Q: The target is a DUF1033 family protein from Bacillaceae, with the sequence: MILYQMKNLVQFIRRIRRCIFMASYSVIRMSGEAEPWWFFSDWEKDITEKMEFTNEKEAFEQFLALVRELSGEYKNRKQKKNTVAFWDEGEKVFCESCDDDLQIYHGLILMDGKDLKVFTNEEKQELQTVMENVVPR

The starting binder is: QSEEERQAYKEAFENEKVKNKRILEAIKEEQGGKEVSEEVKDEHEEKMMKEYKKIRKIIRKIFKQQ

A: All structures and binding changes here are computed, not measured in a lab.

Q: After the binder mutation E45V, does predicted binding go down?

A: Yes, it goes down. E45, in the binder's second helix, rests against target W38 and forms a salt bridge with target K80, though it also lies near the like-charged target E35. With valine, the complex has no reliable pose. Losing the charge pair may cost more than relieving the repulsion gains. The starting design remains the incumbent, the best so far.

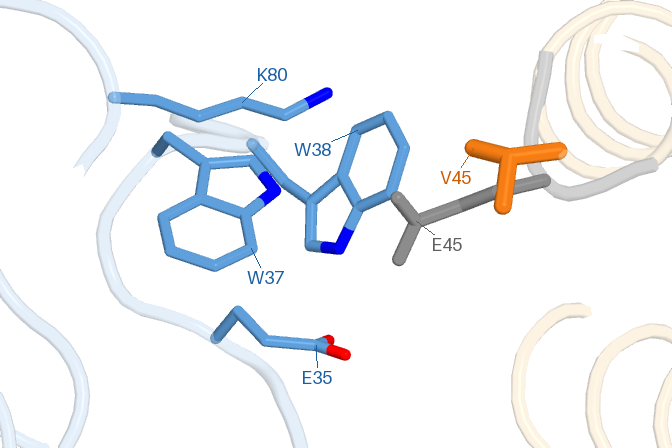
E45V near target E35, W37, W38 and K80, with the old side chain gray, the new one orange and target residues blue. The close-ups each come from a single predicted structure, whose polar contacts are dashed; some don't hold up in repeat predictions, and the text doesn't count them.

Q: My colleague expects K17N+R22Y to bind more poorly than the incumbent. Do the predictions agree?

A: Yes, they do. In the first helix, K17 pairs with target E35, while R22 pairs with target D100 and hydrogen-bonds to the backbone of target D99. The variant cannot be placed with confidence. Removing positive charges from an acidic surface is a likely cause, but neither mutation can be blamed individually.

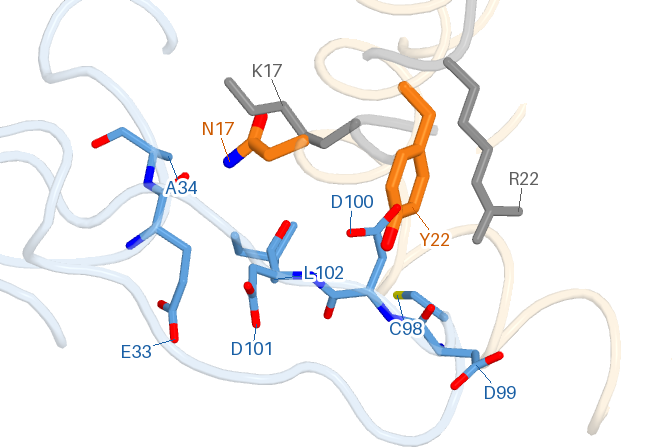
K17N+R22Y laid onto the earlier design's pose, near target E33, A34, D99 and D100.

Q: Classify E11D+E46K as affinity-enhancing, affinity-reducing or neutral in the model.

A: Neutral, so the incumbent stays. E11, in the first helix, only grazes target S97, and the shorter aspartate has no lasting contact. Position 46, in the second helix, has none with either charge, so there seems little to lose.

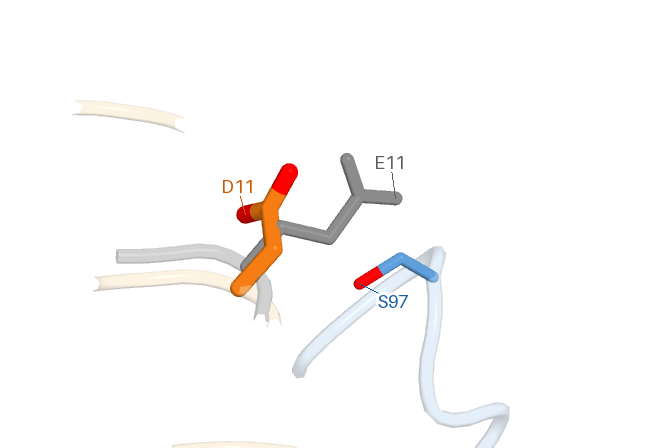
E11D beside target S97.

Q: Classify the effect of Q1I on predicted binding as increased, decreased or unchanged.

A: Essentially unchanged, and it is not kept. At the binder's N-terminal tip, glutamine and isoleucine alike just brush target S41.

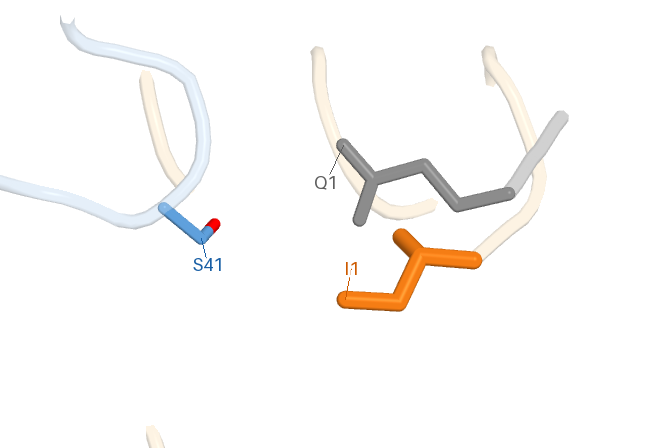
Q1I beside target S41.

Q: Would N15P be expected to outcompete the incumbent?

A: No, it would plausibly lose. N15 makes only glancing contact with target S97 and C98, yet proline leaves the binding pose uncertain. Proline lacks the backbone hydrogen a helix needs, so it probably distorts the first helix, which carries many of the contacts.

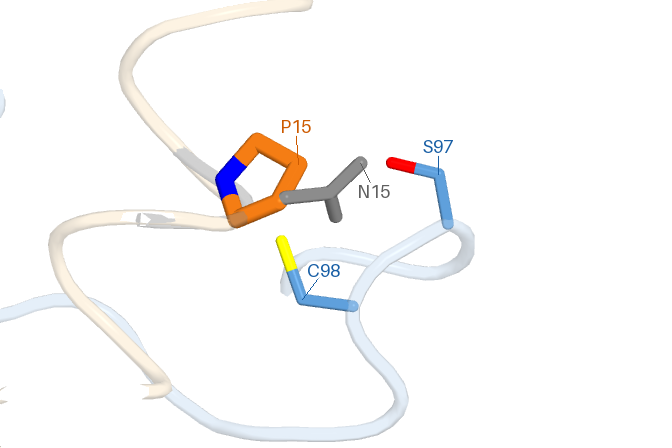
N15P beside target S97 and C98.

Q: Does modelled binding fall after E45I?

A: Yes, it falls, and no dependable pose emerges. Isoleucine offers more nonpolar surface than valine for target W38, but it too cannot replace glutamate's salt bridge to target K80.

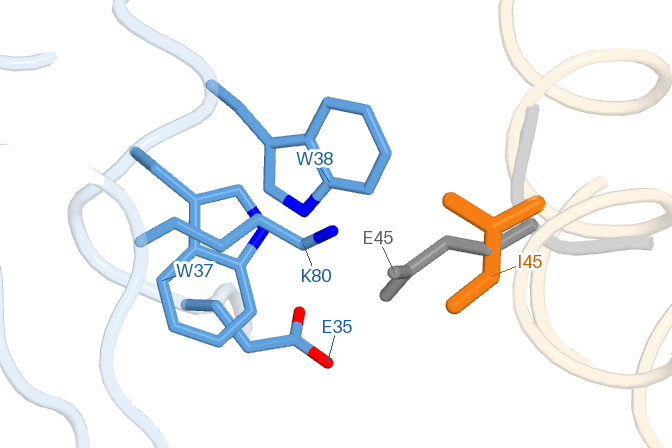
E45I among target E35, W37, W38 and K80.

Q: Is my colleague right that E45M is predicted to bind more weakly than the incumbent?

A: Yes, and again the pose is unresolved. Methionine is flexible, unbranched and comfortable in helices, so branching alone cannot explain these losses. All three replacements remove the negative charge facing target K80, which suggests the charge matters.

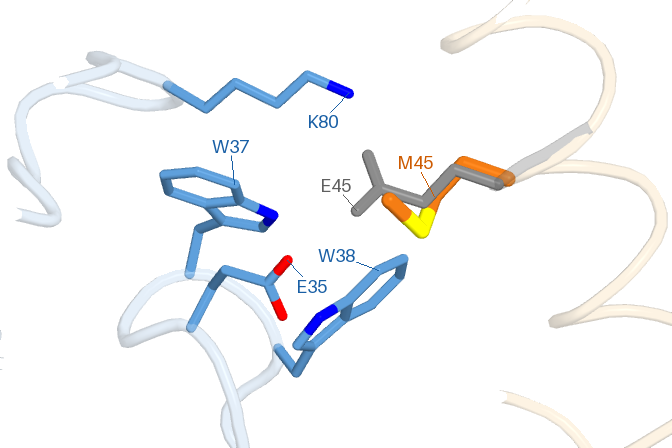
E45M among target E35, W37, W38 and K80.

Q: Is N15H+E46D predicted to enhance affinity, reduce it or be neutral?

A: To enhance it, and this variant becomes the incumbent. Where N15 hardly reached the target, H15 lies against target S97 and C98 and hydrogen-bonds to S97, including its backbone. An imidazole ring offers both a flat surface and polar atoms. Binder position 46 has no stable contact before or after, so histidine is the likelier contributor, though the mutations arrive together.

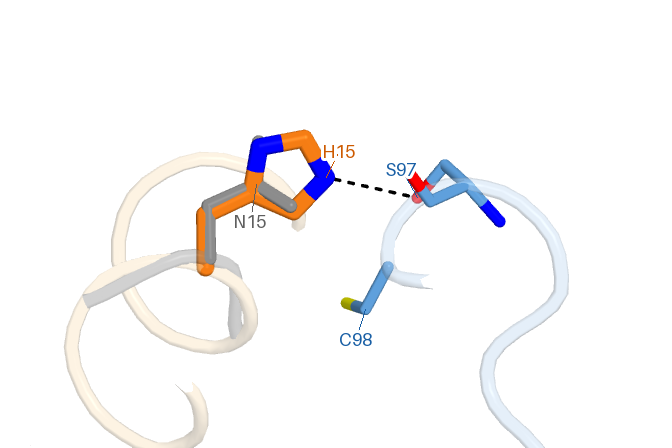
N15H beside target S97 and C98.

Q: With R6Q+K10R, is computed binding increased, decreased or unchanged?

A: Increased, and both first-helix mutations carry forward. R6 sat against target D42 and K45, close to the latter's like charge. Q6 avoids that repulsion, still touches target D42 and hydrogen-bonds to target S41. K10 had no persistent contact, whereas R10 leans on target F40, forms salt bridges with target D42 and D46, and hydrogen-bonds to that D42's backbone. Arginine's broad charged tip suits such an acidic patch, but either mutation could contribute.

Elsewhere, binder Q1 gains a hydrogen bond to target S41, and binder E45 replaces E38 as a partner of target K78. Binder D42 loses target K80, and binder E14 loses target C95.

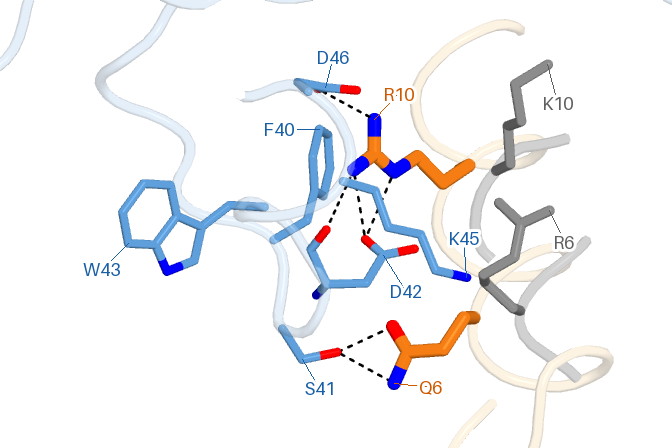
R6Q+K10R near target F40, S41, D42, K45 and D46.

Q: Would Y9N outcompete the incumbent, going by the predictions?

A: Yes, plausibly it would, and it takes over. Y9, in the first helix, merely skims target S41, and N9 makes no consistent contact. The contacts do not explain this gain.

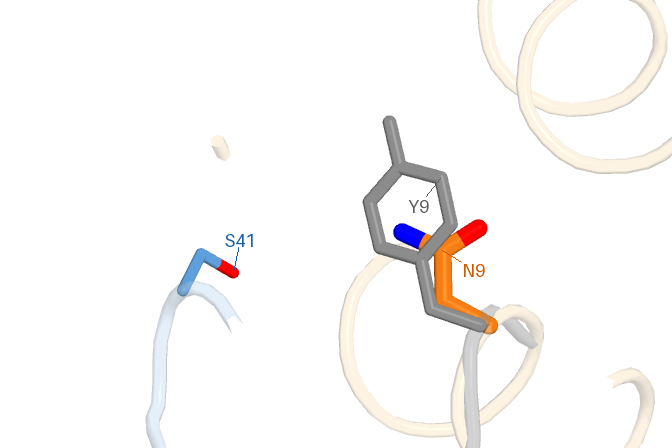
Y9N near target S41.

Q: After R10M, does predicted binding drop?

A: Yes, it drops sharply, so arginine stays. Methionine only brushes target K45, giving up the contact with target F40 and the bonds to target D42 and D46. Binder Q6 also loses target D42, and binder M48 loses target W38. New packing by binder E14 on target C95 and V18 on target L102 does not compensate. A long side chain without the charge appears insufficient here.

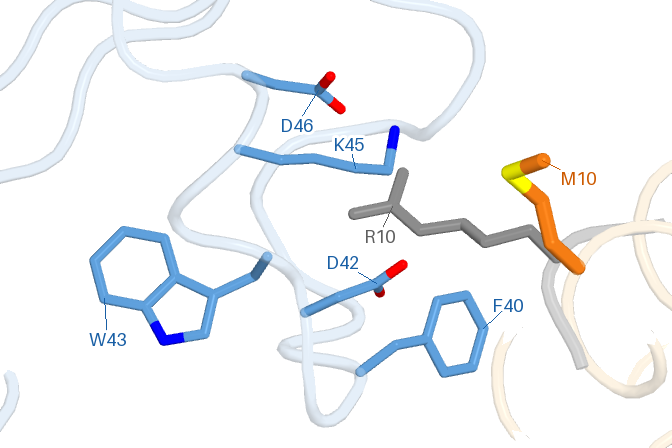
R10M near target F40, D42, K45 and D46.

Q: My colleague thinks E14K binds more poorly than the incumbent. Is that the prediction?

A: No, it is predicted to bind more strongly and becomes the incumbent. E14, in the first helix, packs against target L102, and in the starting design it lay near the like-charged target E33. K14 keeps the L102 contact, adds target C95 and forms a salt bridge with E33. Lysine probably suits the site because its hydrocarbon stem packs while its tip meets the acid.

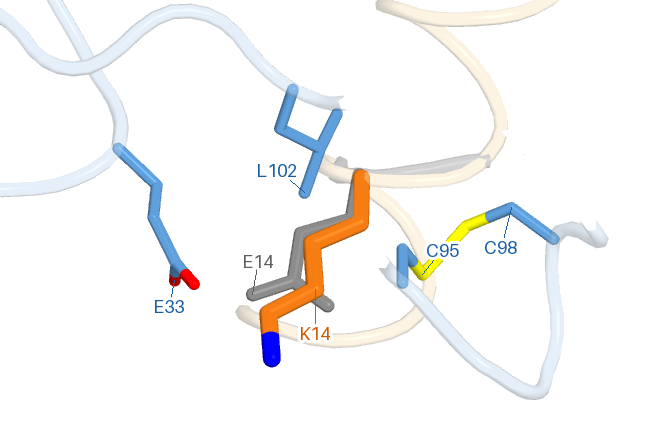
E14K among target E33, C95, C98 and L102.

Q: Classify the predicted affinity effect of E38S+D42N: enhancing, reducing or neutral?

A: Neutral, and the incumbent holds. Both second-helix acids form salt bridges with target K78 in the incumbent. S38 loses contact, while N42 keeps a hydrogen bond to that lysine. Binder R10 gains packing on target D42, and binder K17 a hydrogen bond to target Y105. These gains may offset the loss, or those salt bridges may simply contribute little.

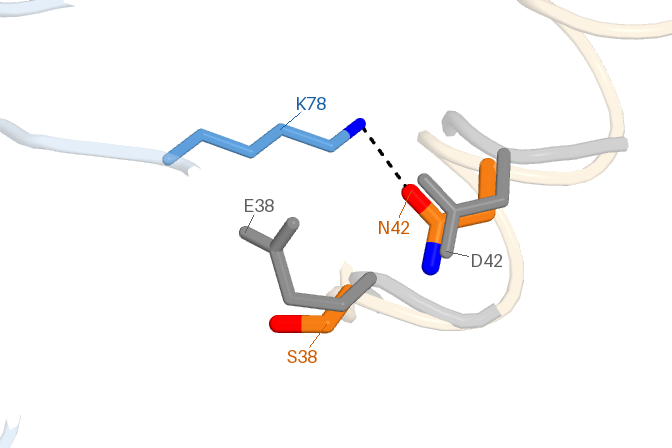
E38S+D42N beside target K78.

Q: Does Q1Y+R10N leave modelled binding increased, decreased or unchanged?

A: Greatly decreased. Y1 loses glutamine's hydrogen bond to target S41. N10 hydrogen-bonds to target D42, but lacks arginine's salt bridges and its contact with target F40. Binder F13 also leaves target A34, while binder H15 gains a bond to the target S97 backbone and binder D42 pairs with target K80. The large loss with R10M points toward position 10, although Y1 may share responsibility.

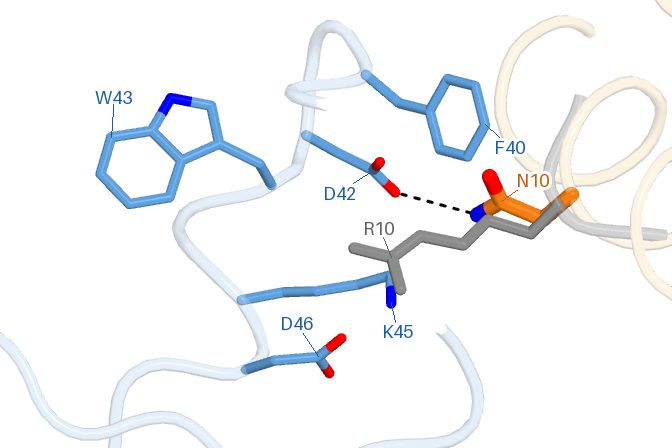
R10N near target F40, D42, K45 and D46.

Q: Would D46E be expected to outcompete the incumbent?

A: Plausibly not; they look evenly matched, so aspartate stays. Binder D46 now has a salt bridge with target K80, which the longer glutamate does not maintain. That bridge seems dispensable. Since this mutation undoes E46D at no evident cost, it also supports H15 as the source of the earlier gain.

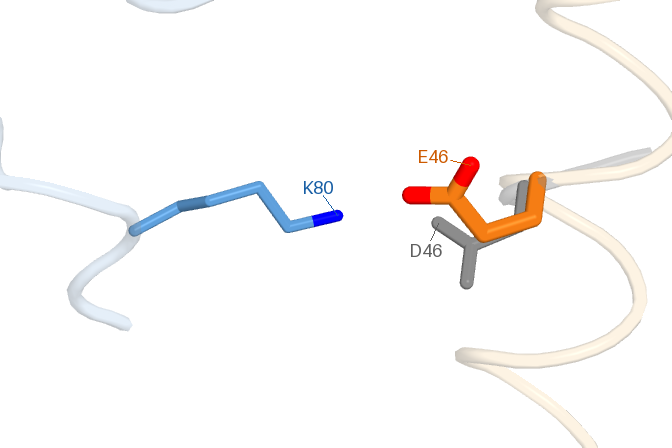
D46E near target K80.

Q: After R22L+E38D, does predicted binding go down?

A: No, it stays about level, and neither mutation is kept. L22 gives up arginine's salt bridge to target D100 and its hydrogen bond to the target D99 backbone, retaining only a faint touch on D100. The shorter D38 loses target K78. These bonds appear expendable here. That casts suspicion on K17N in the earlier loss, though the background and the replacement at position 22 were different.

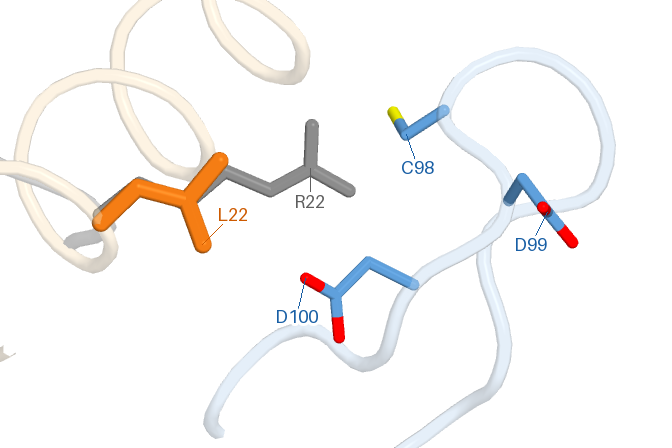
R22L beside target C98, D99 and D100.

Q: Which design is best overall?

A: The one carrying R6Q+Y9N+K10R+E14K+N15H+E46D. It is predicted to bind far better than the starting design, with a confidently modelled interface. Its sequence is: QSEEEQQANREAFKHEKVKNKRILEAIKEEQGGKEVSEEVKDEHEDKMMKEYKKIRKIIRKIFKQQ

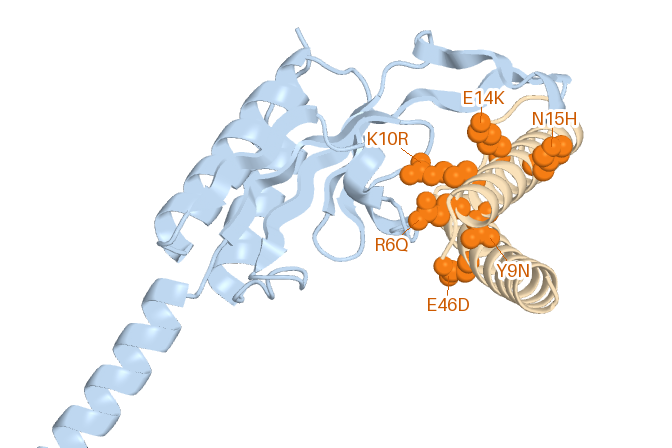
The final complex, with the target pale blue, the binder pale orange and side chains that differ from the start as orange spheres.

Q: What does this target want from a binder?

A: The predictions favor a first helix that presents positive charges to the target's acids: arginine at 10 for target D42 and D46, and lysine at 14 for target E33. They also favor histidine at 15 against target S97 and C98, and glutamate at 45 in the second helix, facing target K78 and K80. Binder K17 and K21 pair with target E35 and D100, though neither is tested alone. Glutamine at 6 accompanies a gain, and asparagine at 9 is preferred to tyrosine for unclear reasons.

Among these charges, binder F13, M48, M49 and Y52 cover the aromatic patch of target W38 and F40, while binder V18 rests on target C98 and D100. That packing is modelled but never probed by mutation.

Binder positions 1, 11, 22, 38, 42 and 46 tolerate at least some substitutions, so a salt bridge in the model is not necessarily an important one. The predictions argue against nonpolar residues at 45, uncharged residues at 10 and proline at 15, within the first helix.